Mutational analysis of a minibinder against ribosomal protein mL53

The binder covered a surface of large ribosomal subunit protein mL53 from Chlamydomonadales made up of an exposed strand, a neighbouring helix and the loop leading into that helix. The starting design was a 65-residue minibinder with two helices joined by a loop. All structures, and all gains, losses and ties described here, were computed rather than measured.

Target sequence: MLKHLKRVFVQFTPGDPKAASARELLQRVSSDKAKKSNPGCVVAFKVQEAAASNAERAYVDLTFTDNDTRRVVTAELSVDDVSRIIQQKAGEMEMKGVMKEVGHDPWRIENRLPPSSSA

Starting binder sequence: SELIEALMRAARERMRAIMDANAGAGEEVVLSSDEMSEFLAALSIYDMLAEMMRRLRRRLRRRNQ

Predicted complex (target, then binder):
């Protein structure tokens, strides 16, 4: 889960059922397994005592290793929904990395060969 | 319900003590693995008790009507 993240920030209101997925995410990203998979990922949180809106009571800020930052309001999302968002971005970044290894940009067909010869 | 409220206070105070010892700029908190485990355990207890209190208060209101 944390392979392509460099920072996870979670804000939540304790005791609020709308914040349950944010709390669960915090637990997952802080686990020993997650930490071993990416010890460089910083996990931070803030307790919000009185939230006026869903956006304040439960959200997560994700900073990916490409410096893309996303805020996900989690008050109406399950932890699996949030995990799916993270995994989708991670998959995009993995695809980009594979394409670099073969020396080609994805917007070009694998080789819109004008028969570039490879050596 | 007085016992539940006392337990909730104790859990909140434990969470607060852990956060206050580690608070950074902007009230963001970063904890060690051991501190995070203790914080999350207290948080889980607090959330469970808060749900129990909400259910109890709901029943008392219906009964009083």
């Amino acid at each position: 889960m944390l392979k392509h993240l460099k920072r996870v920030f979670v804000q939540f209101t304790p005791g609020d059922p709308k914040a349950a997925s944010a709390r669960e995410l915090l637990q997952r990203v802080s686990s020993d397994k997650a930490k071993k998979s990416n010890p460089g990922c910083v996990v931070a949180f803030k307790v919000q005592e009185a939230a006026a809106s869903n956006a304040e009571r439960a959200y997560v800020d994700l900073t990916f290793t490409d410096n893309d930052t996303r805020r996900v309001v989690t008050a109406e999302l399950s932890v699996d929904d949030v995990s799916r968002i993270i995994q989708q971005k991670a998959g995009e970044m993995e695809m980009k990395g594979v394409m670099k290894e073969v020396g080609h940009d994805p917007w070009r067909i694998e080789n819109r060969l004008p028969p570039s010869s490879s050596a | 319900s007085e016992l539940i409220e006392a337990l909730m206070r104790a859990a909140r105070e434990r969470m607060r003590a852990i956060m206050d010892a580690n608070a950074g700029a902007g009230e963001e908190v970063v904890l060690s693995s051991d501190e995070m485990s203790e914080f999350l355990a207290a948080l889980s207890i607090y959330d469970m008790l808060a749900e129990m209190m909400r259910r109890l208060r709901r029943r008392l209101r219906r009964r009083n009507q």

The binder's loop ran along the target strand around F45. Its second helix lay across target F12, the helix bearing R23, L26 and Q27, and the loop at P14 and G15. Each design applied binder mutations to the running best, initially the starting sequence.

Design 1. The L31A/F39Y variant was predicted to be highly detrimental. Binder A31, in the loop, kept its contact with target F45 and gained a backbone hydrogen bond to target V43. In the second helix, F39 had rested against target F12 and F45, whereas Y39 reached only F45. Binder M19, E27 and V30 also lost contacts. A hydroxyl may suit this nonpolar patch poorly, although the two mutations were not separated.

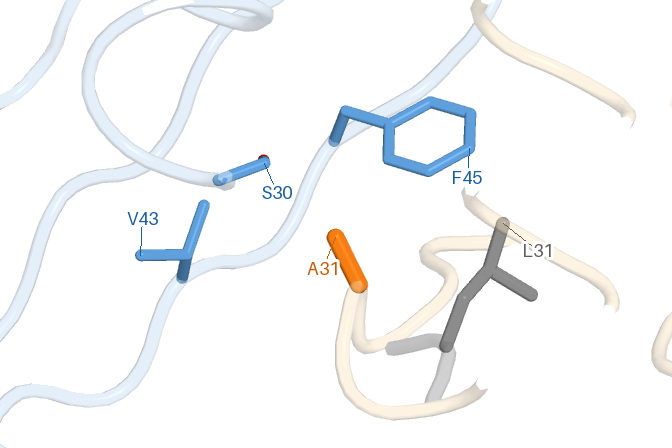
L31A beside target S30, V43 and F45, with the old side chain in gray, the new one in orange and target residues in blue. Each close-up shows one of several predicted models, with close polar atoms joined by dashes; only those that persist from model to model count as bonds in the text.

Design 2. Relative to the running best, S44G/M53L made the modelled interaction neither stronger nor weaker. Both positions lie in the second helix, and neither held a persistent target contact before or after mutation, which probably explains the tolerance.

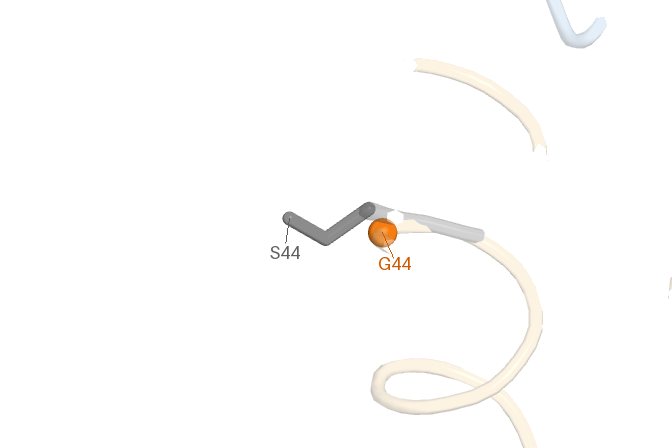
S44G, with no target residue near enough to be drawn.

Design 3. Predicted binding after V29L/L43F was reduced. Binder L29, in the loop, retained the backbone hydrogen bond and packing with target F45. In the second helix, F43 met target F12, P14 and R23, as leucine had. The contacts did not explain the decline, though a rigid ring may fit less well at position 43.

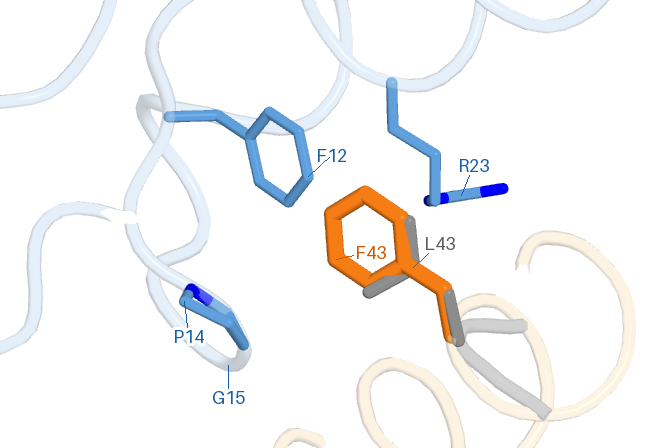
L43F with target F12, P14, G15 and R23.

Design 4. The computed effect of V29M/S33Y on target engagement was negligible. Binder M29 preserved both interactions with target F45, as expected for a hydrogen bond that uses only backbone atoms. At the start of the second helix, Y33 exchanged the serine's hydrogen bond to target K35 for packing against target D32, with no evident net cost.

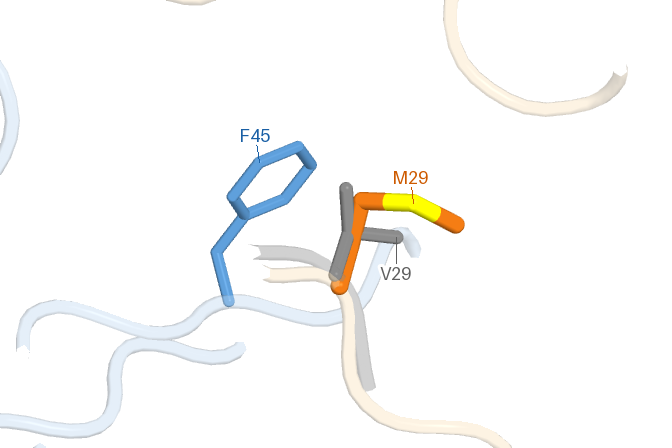
V29M next to target F45.

Design 5. For the binder carrying E28P, the predicted association was favored over the running best. Binder P28, in the loop, still lay against target F9, but the glutamate's salt bridge to target R7 disappeared, as did the one between binder E27 and target K46. Proline restricts the backbone and may have held the loop in a shape suited to the strand, outweighing both losses. E28P was carried forward.

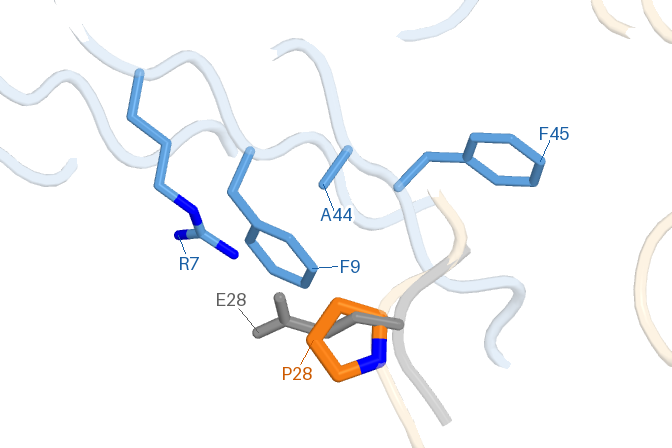
E28P with target R7, F9, A44 and F45.

Design 6. The M36P variant proved highly detrimental in the prediction. Binder M36 had extended from the second helix to target L26, S30 and F45, and proline kept none of these contacts. New backbone hydrogen bonds from the binder's loop did not compensate. The likely causes were an unfilled hydrophobic space and helix distortion, since proline lacks the amide hydrogen that helical bonding uses.

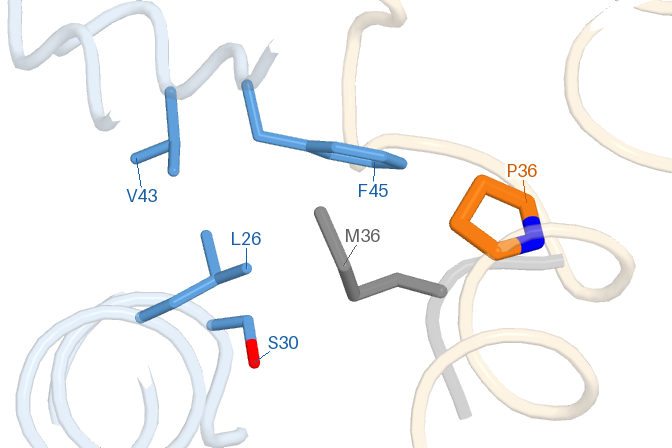
M36P with target L26, S30, V43 and F45.

Design 7. Compared with the running best, L43F/Y46L weakened the modelled interaction. Binder F43 again kept the leucine's partners, and L46, a turn further along the helix, still touched target P14 and G15. The contacts offered no clear cause. L43F had now appeared in two poorer designs, which cast suspicion on it without isolating it.

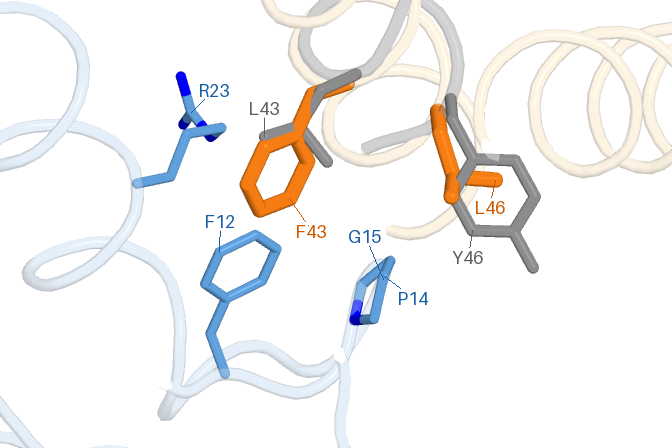
L43F/Y46L with target F12, P14, G15 and R23.

Design 8. After F39Y/L40Y, predicted binding fell sharply. Binder Y39 once more failed to reach target F12. Its neighbour Y40 gained target R23 and a hydrogen bond to Q27, but gave up the leucine's packing against target L26. Binder M19 and M36 also lost target V47 and F45, respectively. The added polar bond apparently could not offset the disturbed hydrophobic packing.

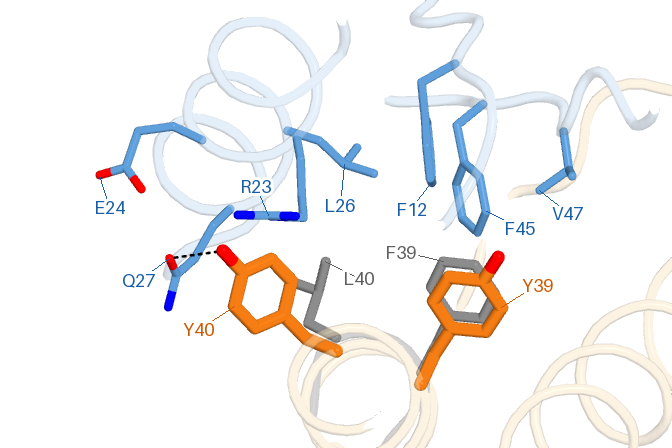
F39Y/L40Y among target F12, R23, L26, Q27, F45 and V47.

Design 9. R12F/S44N improved computed target engagement over the running best. In the first helix, binder R12 had only grazed target E49, whereas the phenylalanine packed against it, so the ring may have offered a better surface than the flexible arginine. Binder N44 added a hydrogen bond to target R23 where serine had no lasting contact. Both mutations were carried forward.

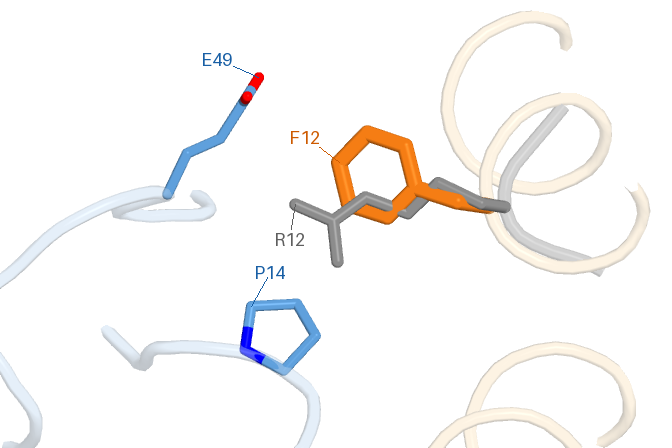
R12F near target P14 and E49.

Design 10. With S33D, the predicted association was on par with the running best, in which binder S33 made no stable target contact. Aspartate touched target K35 and formed a salt bridge with it. Such a pair at the interface edge may only repay the cost of displacing water from the two charges.

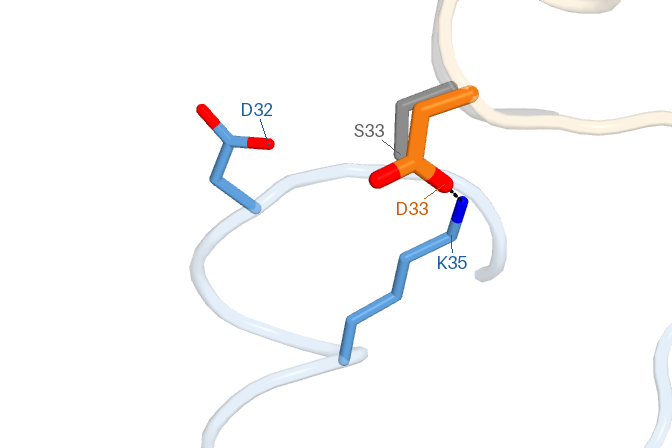
S33D with target D32 and K35.

Design 11. The F39M variant was computed to be detrimental. Binder M39 retained target F45 but lost target F12, as tyrosine had. This single mutation suggested that position 39 benefits from a side chain that spans both aromatic rings.

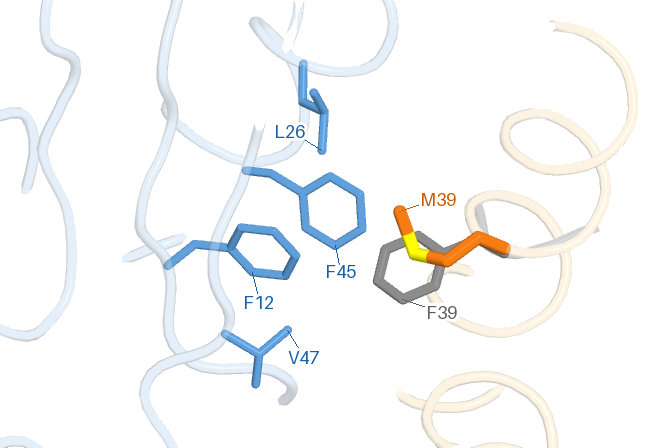
F39M with target F12, L26, F45 and V47.

Design 12. Against the running best, R16H/Y46S made the modelled interaction much weaker. In the first helix, binder R16 had formed a salt bridge with target E49, which the shorter, mostly uncharged histidine scarcely reached. Binder F12 also lost E49. Serine at position 46 no longer covered target P14 and G15. Either mutation could have contributed.

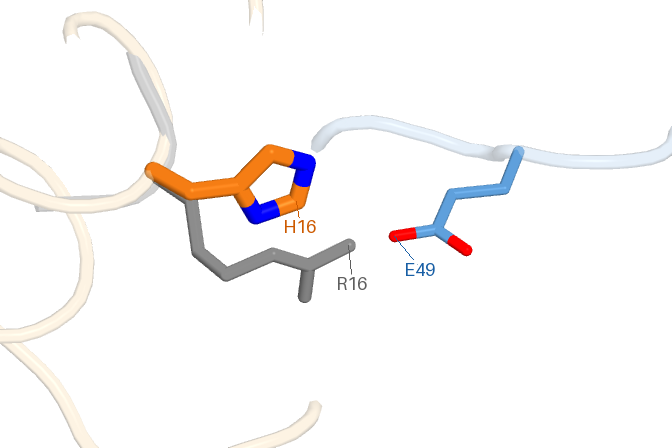
R16H near target E49.

Design 13. Predicted binding declined after R16N/M19N. Binder N16 lost the salt bridge to target E49. A turn further along the first helix, N19 kept target F45 but not V47, which binder F39 now touched. Short, neutral amides probably replaced neither the charge of arginine nor the hydrophobic reach of methionine.

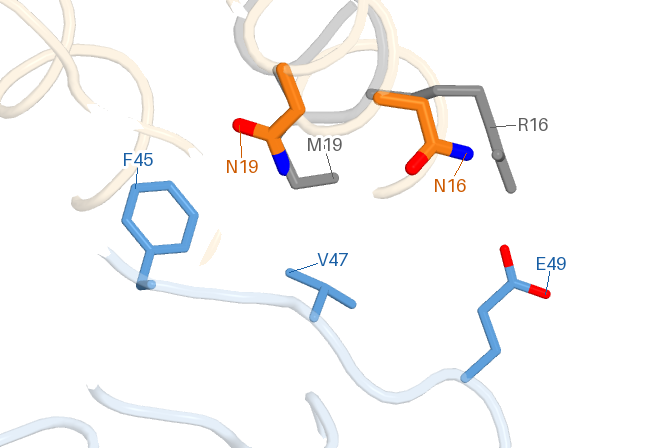
R16N/M19N with target F45, V47 and E49.

Design 14. The computed effect of F39W/R54H was reduced engagement. Binder W39 kept target F12 and F45 and added L26. Further along the second helix, H54 lost the arginine's hydrogen bond to the target G15 backbone and its packing against P17. That loss was a plausible cause, although crowding by tryptophan could not be excluded.

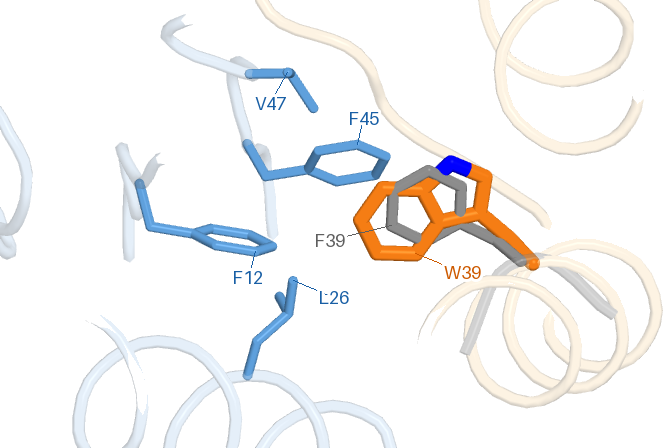
F39W with target F12, L26, F45 and V47.

Design 15. The binder carrying N44S was predicted to associate about as well as the running best. Restoring serine removed the hydrogen bond to target R23 at little apparent cost. This pointed to R12F as the main source of the gain in design 9.

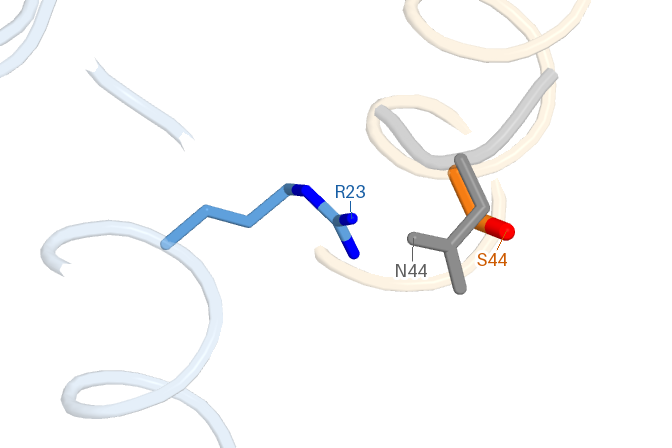
N44S near target R23.

Design 16. The L43M/D47E variant was predicted to be beneficial. Binder M43 kept target F12 and R23 and traded P14 for Q27. One helical turn away, E47 preserved the aspartate's salt bridge to target R23 and hydrogen bond to the G15 backbone, and picked up P14. Binder A50 lost target G15. The longer, more flexible side chains may have fitted better around R23, but their contributions were not separated. Both were carried forward.

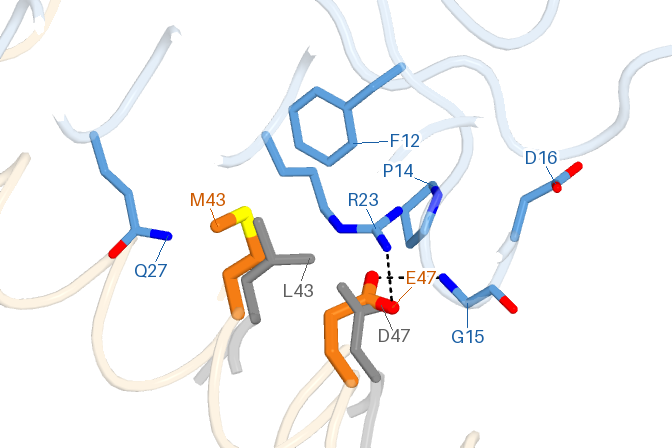
L43M/D47E with target F12, P14, G15, D16, R23 and Q27.

Design 17. Relative to the running best, R16H/V29I weakened the modelled interaction. Binder H16 touched and hydrogen-bonded to target E49, but the salt bridge was gone. Binder I29 retained the valine's interactions with target F45. The lost charge pair was the likelier cause, consistent with the other replacements of R16.

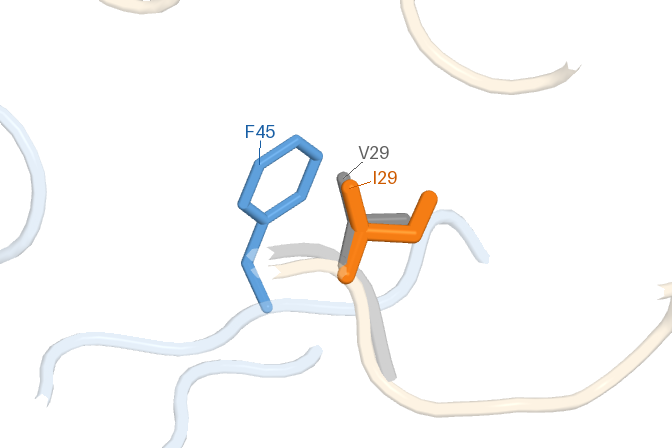
V29I next to target F45.

Design 18. Predicted binding after E47Y was greatly reduced. Binder Y47 still hydrogen-bonded to the target G15 backbone and touched R23, but lost the salt bridge and the P14 contact. Binder R54 lost target G15 and P17, and binder F39 lost target F12. A bulky, uncharged ring apparently both removed a charge pair and unsettled the second helix.

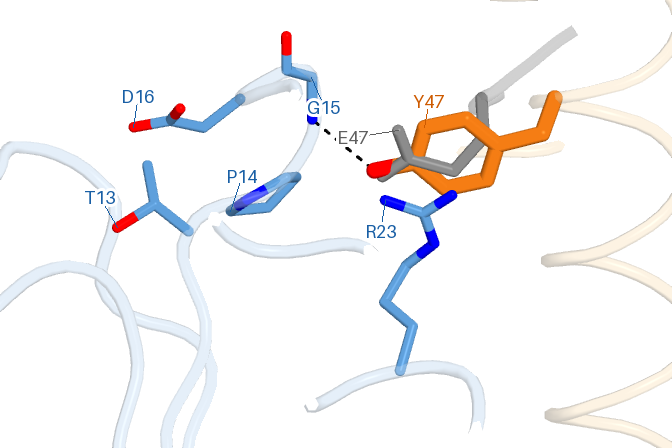
E47Y with target T13, P14, G15, D16 and R23.

The best binder overall was design 16, which carried R12F/E28P/L43M/S44N/D47E. Its interface was modelled with confidence, and its predicted binding was far better than that of the starting design. In the final model, binder F12 also reached target P14, and binder N44 hydrogen-bonded to target Q27.

Final binder sequence: SELIEALMRAAFERMRAIMDANAGAGEPVVLSSDEMSEFLAAMNIYEMLAEMMRRLRRRLRRRNQ

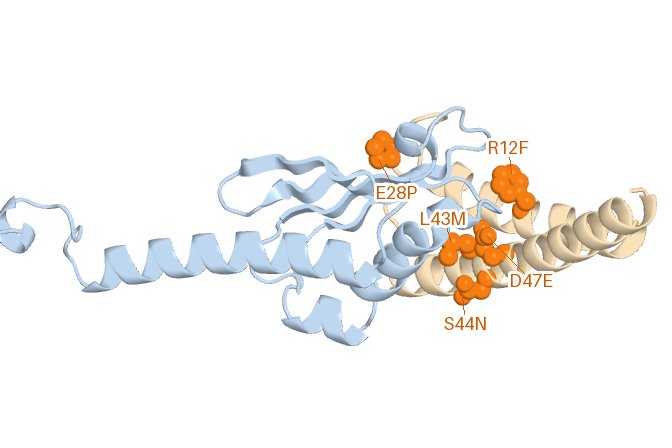
The final complex, with the target in pale blue, the binder in pale orange and side chains that differ from the start as orange spheres.

Overall, the predictions favored hydrophobic coverage of target F12, L26, F45 and V47, supplied by binder M19, L31, M36, F39 and L40, with the clearest evidence for M36 and F39. Along the target strand, they favored proline at binder position 28, beside a backbone hydrogen bond from position 29 to target F45. Around target R23, the preferred combination was methionine at binder position 43 and glutamate at 47, while target E49 was best met by binder F12 and a positively charged R16. Binder Y46 and R54 covered the target's P14 to P17 loop, although neither was tested alone. Binder positions 33, 44 and 53 appeared tolerant. The predictions disfavored proline at 36, methionine at 39 and tyrosine at 47 and, on evidence from paired mutations only, tyrosine at 39, phenylalanine at 43 and loss of the charge at 16.